# Substitutions in a nanobody against a Haloferax protein

The target is a halobacterial output domain-containing protein from Haloferax.

Target sequence: MPESTSQHKVPPQHGVSAAVVRAVADREGVDPTDLNPQLYDAIDPDALDTLLSATSTDARSSVTVVFEYAGYDIVVGSDGTLAVN

Starting nanobody, numbered sequentially along the chain: QVQLQESGGGTVQPGGSLKLSCSAAPEIVSSIETMGWFRQAPGQEREFVAGIFAGHRASYYADSVKGRFTISRDNAMNAVYLQMNSVKAEDTAVYYCAASEEYLYTNNYEPVDYWGQGTQVTVSS

The predicted pose of the binder on its target:
Amino acid sequence: MPESTSQHKVPPQHGVSAAVVRAVADREGVDPTDLNPQLYDAIDPDALDTLLSATSTDARSSVTVVFEYAGYDIVVGSDGTLAVN
Amino acid sequence: QVQLQESGGGTVQPGGSLKLSCSAAPEIVSSIETMGWFRQAPGQEREFVAGIFAGHRASYYADSVKGRFTISRDNAMNAVYLQMNSVKAEDTAVYYCAASEEYLYTNNYEPVDYWGQGTQVTVSS
Repeated sequence: MPESTSQHKVPPQHGVSAAVVRAVADREGVDPTDLNPQLYDAIDPDALDTLLSATSTDARSSVTVVFEYAGYDIVVGSDGTLAVN
Repeated sequence: QVQLQESGGGTVQPGGSLKLSCSAAPEIVSSIETMGWFRQAPGQEREFVAGIFAGHRASYYADSVKGRFTISRDNAMNAVYLQMNSVKAEDTAVYYCAASEEYLYTNNYEPVDYWGQGTQVTVSS
């Protein structure tokens, strides 16, 4: 089974933090409201959303965020990609 | 007086490596949420390079440097490091350490609360 099968595209209209929680909850087989640990323990959800929710057309605002959450390595890009590994 | 102190700048050949360091004065360490690096090449605006959070093991990178540069910190967040690998001519710039009590945003300098004096990196063949 490939380790990278959990790739997602974050919808532009929704928060990145909510997408991360949903992706991890799906991997854990639980409802997002039942997920432990909470995302806040790994990264401030507002910071994550702010860094990646920019409507920027400026290439210099394109970033990639990398962190560990609930035992997964999370990689989120400004292009809306989300990897849960 | 000196709140952020950079070191490690210099001349490096294309494809080479260089490591920058920045230490924060003890009196500001407890208030810092984010530290990171910006750079400014001649005739260009200052641009974000990389940032790292004080309370989390999270880092973020401008896409122009991801995969080549790595930001890291010590446990107390007294210091951050920028490991620059596979350097290119376009990496030539003055590199500024930056710290914020909030978050370092890639398209807005105004949340930066402390700036270093800058350290020159020159990539030359």

All structures and effects on binding are computed, not measured.

## 1. Y to L at position 60

The binder's Y60, in CDR2, packs against target L51 and V65. Introduced into the template, the best design so far, leucine produces a predicted loss in binding. It keeps L51 but misses V65, and binder K66 loses its hydrogen bond to target T64. The smaller side chain probably cannot span this hydrophobic patch.

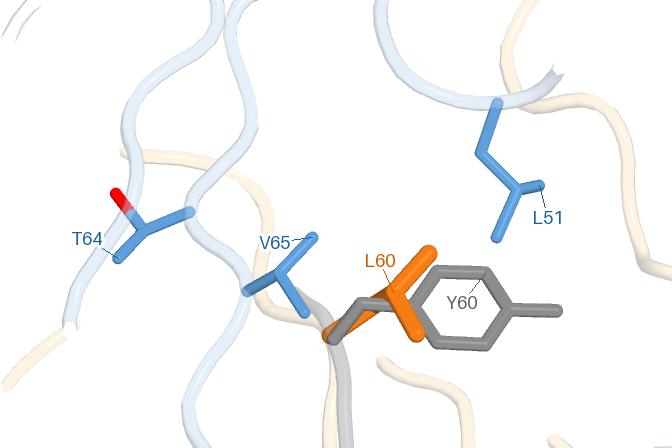
Y to L at position 60 with target L51, T64 and V65, showing the old side chain in gray, the new in orange and the target in blue. Each close-up shows one of several predicted models, with close polar atoms joined by dashes; the discussion ignores those that don't recur across predictions.

## 2. F to W at position 53, A to S at 58, L to E at 104 and Y to E at 105

In CDR2, binder F53 contacts target A47 and L51, and A58 contacts target I43. In CDR3, L104 grazes target L51 and Y105 rests on target T50. Predicted binding goes down sharply. No reliable complex emerges, and the effect cannot be traced to one substitution.

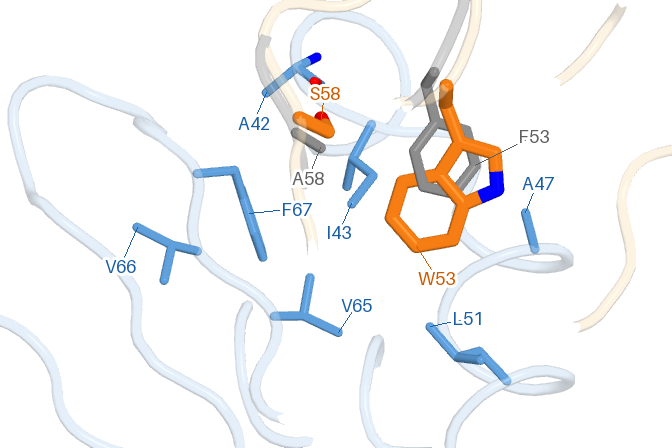
F to W at position 53 and A to S at 58, with target I43, A47 and L51.

## 3. Y to R at position 60

The binder's tyrosine covers target L51 and V65. The arginine variant is predicted to bind far less favorably than the template. It finds no dependable placement, probably because burying a charge against nonpolar residues is costly.

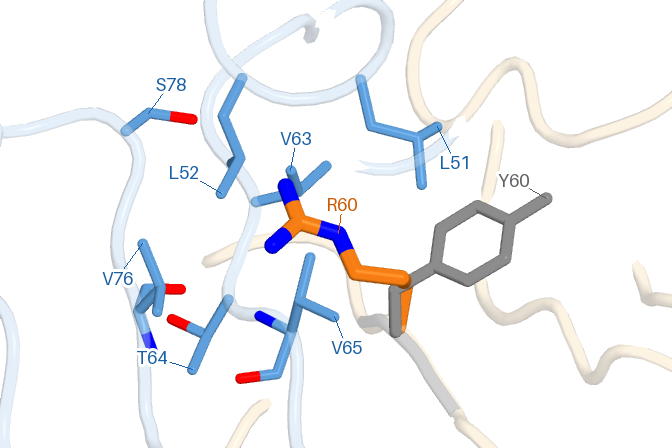
Y to R at position 60, overlaid on the template's pose, with target L51, V63 and V65.

## 4. S to I at position 59

Binder S59, in CDR2, forms a backbone hydrogen bond with V66 on a target strand. For isoleucine, predicted binding is about steady. The bond persists and the side chain adds packing against V66, but the main chain appears to matter more.

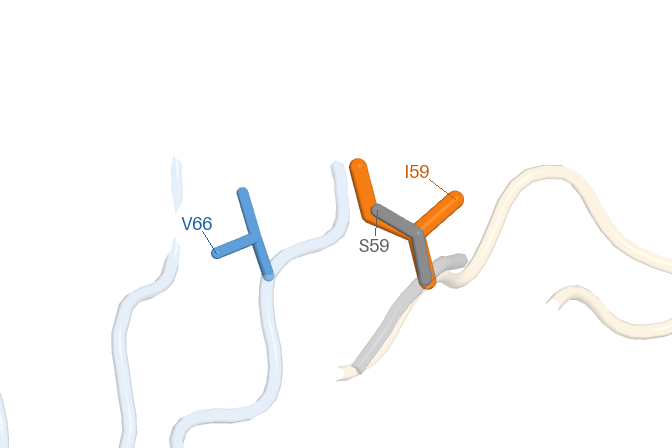
S to I at position 59, with target V66.

## 5. Y to F at position 60

This substitution removes the hydroxyl from the binder ring that lies on target L51 and V65. It produces essentially no net change in predicted binding. Phenylalanine keeps both contacts, although binder F53 slips off target L51. In this template, the ring alone seems sufficient.

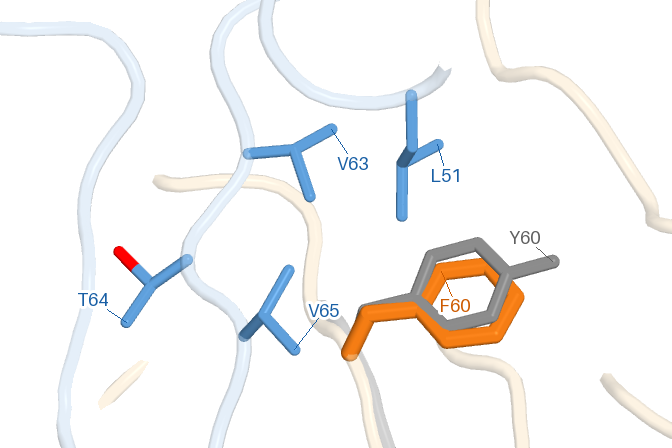
Y to F at position 60, with target L51 and V65.

## 6. F to V at position 53, A to G at 58, Y to A at 103 and T to G at 106

Binder F53 and A58 together cover target I43, A47 and L51. In CDR3, Y103 touches target A47, while T106 contacts target V63 and hydrogen-bonds to the backbone of target S61. Computed binding drops steeply, leaving no credible binding mode. Every substitution shrinks a side chain, so together they may remove too much packing surface.

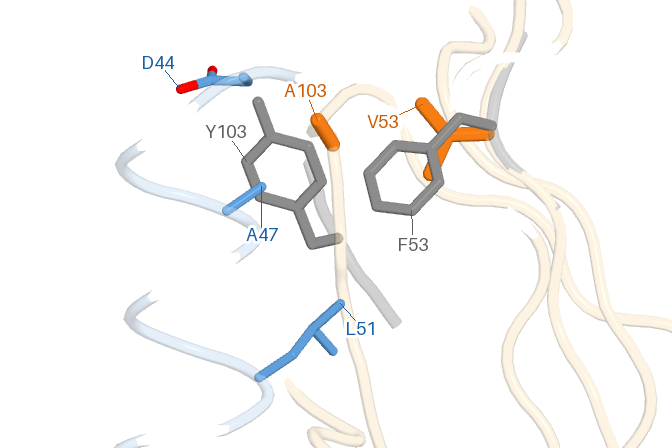
Y to A at position 103 and F to V at 53, overlaid on the template's pose, with target A47 and L51.

## 7. N to L at position 107

Binder N107, in CDR3, lies against target S61. The leucine variant is expected to bind about as favorably as the template. Leucine makes no lasting target contact, and binder D63 leaves target V63, suggesting that these contacts contribute little here.

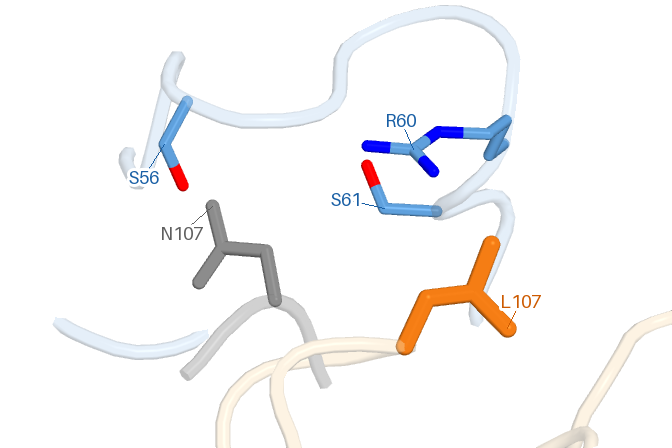
N to L at position 107, with target S56, R60 and S61.

## 8. H to K at position 56

Binder H56, in CDR2, hydrogen-bonds to the backbone of target Y40 and contacts target A42 and I43. For lysine, predicted binding is higher, and this variant becomes the template. The hydrogen bond remains but the packing goes, so contacts do not explain the gain. A positive charge may suit the nearby target D41 and D44.

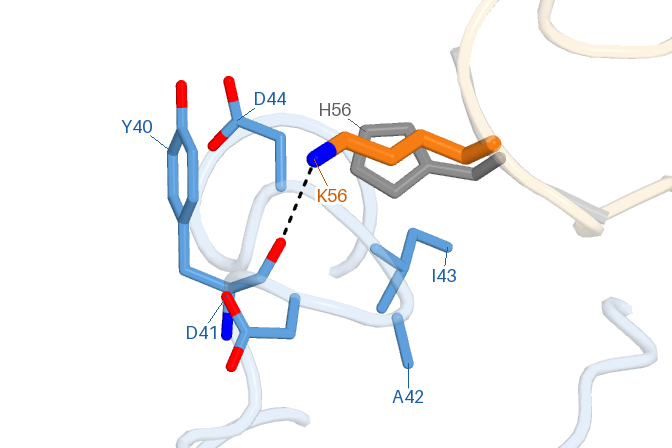
H to K at position 56, with target residues Y40 through D44.

## 9. F to L at position 53, S to N at 59, Y to R at 60 and Y to F at 105

Binder F53 now contacts target I43, A47 and L51. Binder S59 pairs with target V66, Y60 covers target L51 and V65, and Y105 skims that same leucine. The substitutions produce a large predicted loss in binding, with no trustworthy pose. Arginine at position 60 is a plausible cause, given variant 3, but the others may contribute.

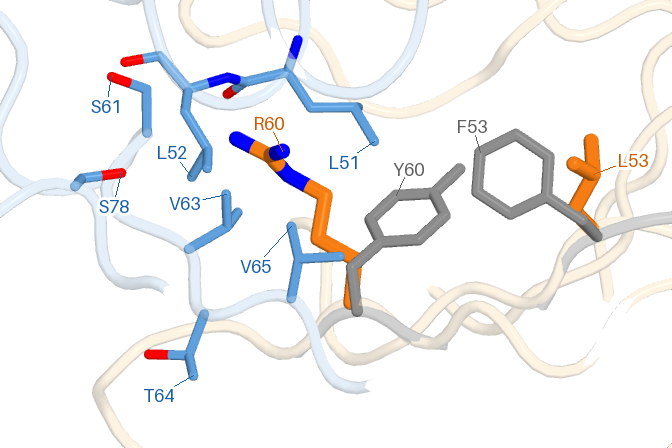
F to L at position 53 and Y to R at 60, overlaid on the template's pose, with target L51 and V65.

## 10. R to Y at position 57, S to R at 59, Y to W at 60 and Y to W at 103

Binder R57, in CDR2, forms a salt bridge with target E68. Binder S59 bonds to target V66, Y60 meets target L51 and V65, and Y103 touches target A47. Modelled binding goes down.

The salt bridge disappears, while positions 59 and 60 keep their contacts. Binder W103 spreads across target I43, A47 and L51, and binder F53 loses the latter two. The large rings may compete for space, though no substitution is isolated.

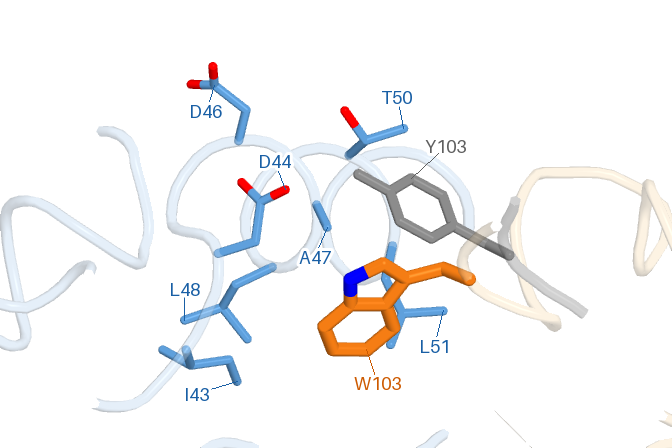
Y to W at position 103, with target I43, A47 and L51.

## 11. Y to L at position 103

Binder Y103 rests on A47 in a target helix. The leucine variant is predicted to bind more favorably and becomes the template. Leucine settles against target T50 and L51, where its compact, branched shape probably fits the helix better than a ring.

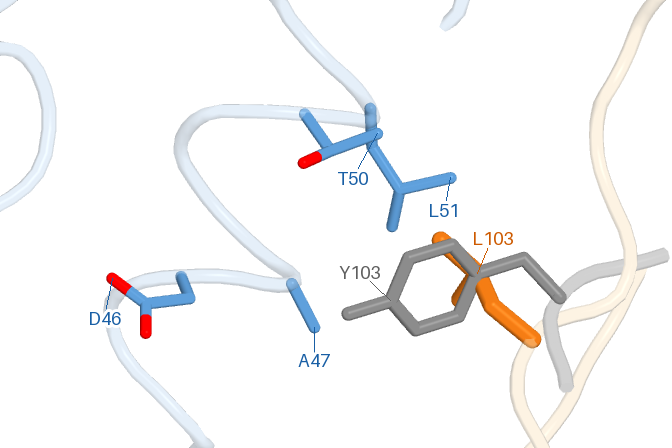
Y to L at position 103, with target A47, T50 and L51.

## 12. Y to G at position 105

Binder Y105 leans on target T50. For glycine, predicted binding is roughly steady. That contact vanishes, as does the salt bridge from binder framework residue E45 to target R60, so neither seems essential.

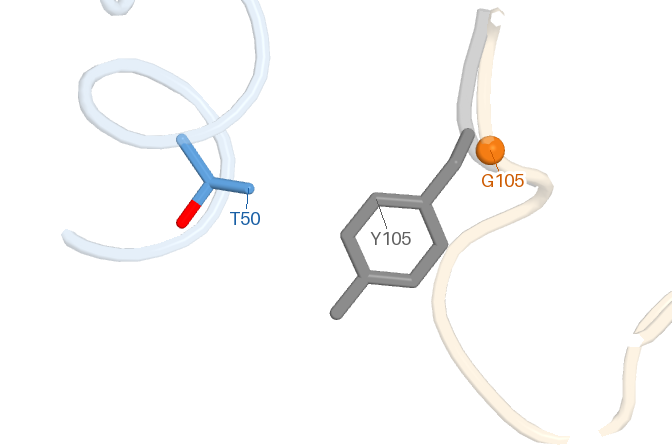
Y to G at position 105, with target T50.

## 13. A to L at position 58

Binder A58 sits against target I43. Introduced into the template, leucine produces a large loss in computed binding. It reaches target V65 and F67 as well as I43, and binder K56 gains contact with target I43, but the salt bridge to target R60 breaks. The added bulk may wedge the partners out of alignment despite the extra contacts.

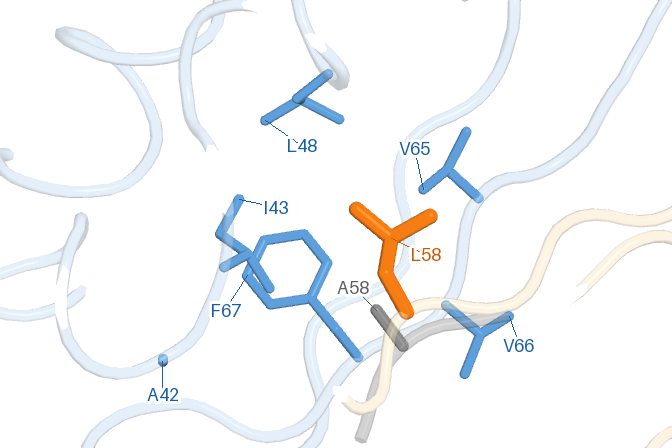
A to L at position 58, with target I43, V65 and F67.

## 14. S to T at position 59, Y to E at 105, T to P at 106 and N to L at 107

Binder S59 pairs with target V66, Y105 touches target T50, and T106 touches target V63, while N107 now lacks a stable partner. Predicted binding goes up, and all four substitutions enter the template.

Binder T59 keeps the backbone bond, E105 only brushes target T50, and F53 leaves target L51. Binder P106 meets target S61, and L107 packs against target D58, R60 and S61. Proline may shape CDR3 so that leucine, neutral in variant 7, can reach this surface, but the credit belongs to the combination.

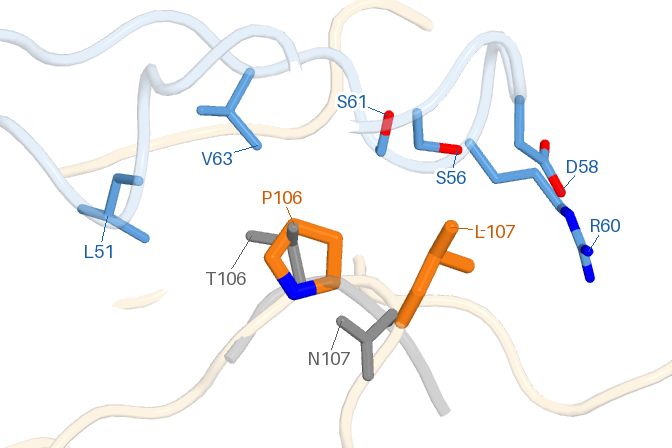
T to P at position 106 and N to L at 107, with target D58, R60 and S61.

## 15. T to S at position 59, L to Y at 103, E to Y at 105 and L to N at 107

These substitutions restore starting residues. Binder T59 bonds to target V66, and E105 grazes target T50. Binder L103 covers target A47, T50 and L51, and L107 covers target D58, R60 and S61. This variant is predicted to bind less favorably than the template.

Binder Y103 retains only target A47, and N107 merely skims target A54 and S61. New contacts from binder Y105 to target L51, and binder P106 to target T55 and V63, apparently cannot replace the leucines' packing.

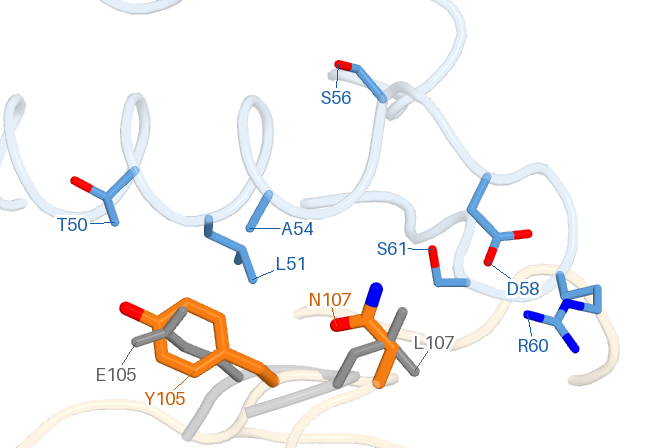
L to N at position 107 and E to Y at 105, with target T50, L51, D58, R60 and S61.

## 16. Y to F at position 60

Binder Y60 still lies on target L51 and V65. For phenylalanine, predicted binding is much lower. The ring keeps both contacts and adds target V63, but binder L103, P106 and L107 lose target L51, S61 and R60, respectively. The same substitution is neutral in variant 5, so the hydroxyl may matter specifically for seating the remodelled CDR3.

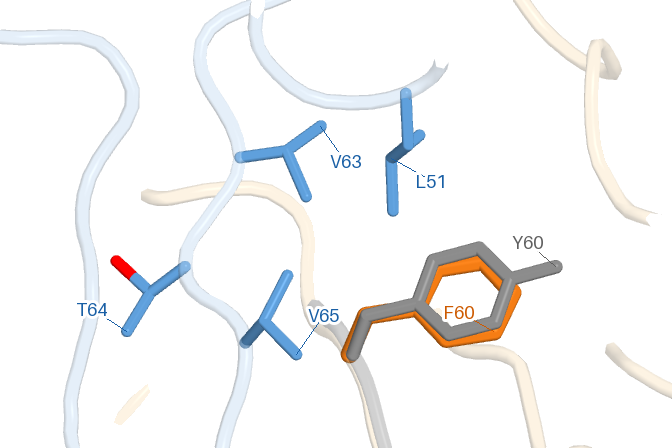
Y to F at position 60, with target L51, V63 and V65.

## 17. R to M at position 57

Binder R57 now only brushes target V66 and F67. Methionine produces no appreciable change in predicted binding. It lightly touches those residues and target A42, suggesting that this position is peripheral in the current template.

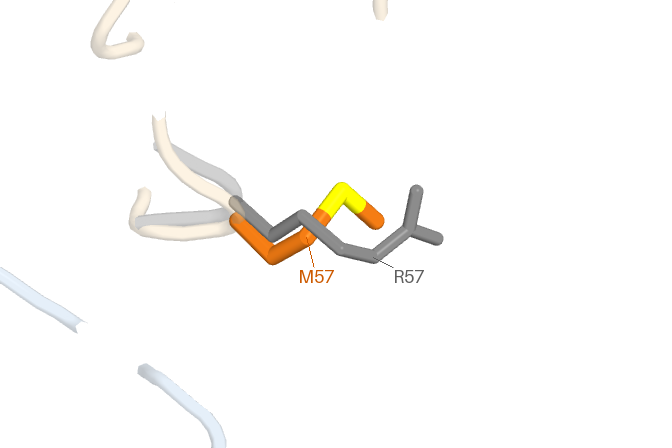
R to M at position 57, with no target residue close enough to draw.

## 18. F to L at position 53

Binder F53 packs against target I43 and A47. With leucine, computed binding goes down. Only the I43 contact remains, and binder K66 loses its hydrogen bond to target T64. The ring is probably needed to reach both residues.

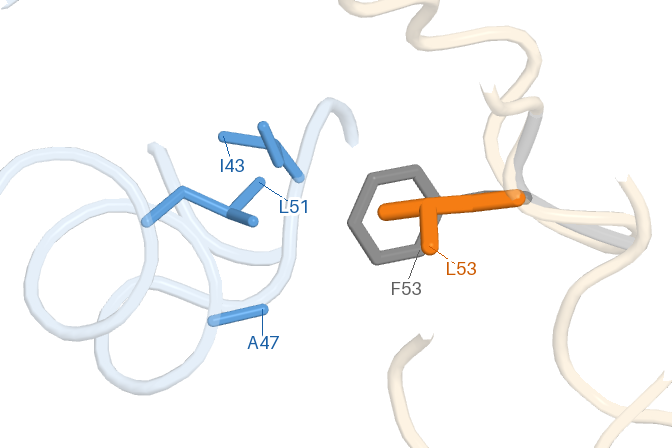
F to L at position 53, with target I43, A47 and L51.

## What the predictions favor

Variant 14 is the best overall, with a confidently modelled interface and far better predicted binding than the starting nanobody. It carries K56, T59, L103, E105, P106 and L107.

Final sequence: QVQLQESGGGTVQPGGSLKLSCSAAPEIVSSIETMGWFRQAPGQEREFVAGIFAGKRATYYADSVKGRFTISRDNAMNAVYLQMNSVKAEDTAVYYCAASEELLEPLNYEPVDYWGQGTQVTVSS

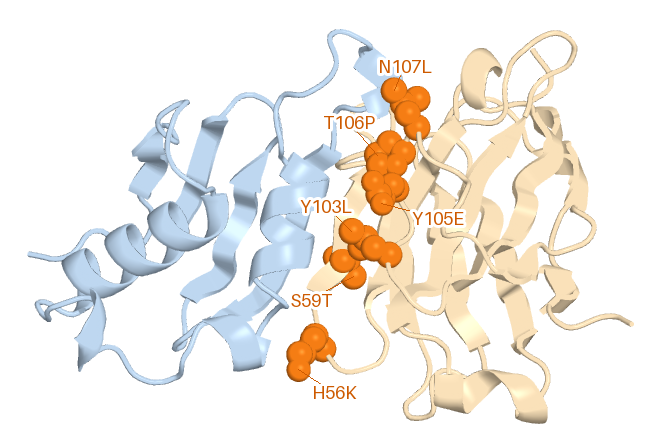
The final complex, with the target pale blue, the binder pale orange and the substituted side chains as orange spheres.

The predictions favor backbone pairing along the target's strand: binder positions 59, 61 and 63 hydrogen-bond to target V66, T64 and S62. Position 59 tolerates different side chains. The binder framework supports this arrangement, with F48 on target V63 and K66 bonded to target T64.

Beside the strand, target I43, A47, L51 and V65 call for well-fitted hydrophobic groups. The favored binder residues are phenylalanine at 53, a small alanine at 58, tyrosine at 60 and leucine at 103. At the edges, lysine is preferred at 56, and proline at 106 with leucine at 107 belongs to the best combination. Positions 57 and 105 appear more permissive.

The models argue against extra bulk at binder position 58, a shorter side chain at 53, and leucine or arginine at 60. With the final CDR3, they also favor keeping the hydroxyl of binder Y60.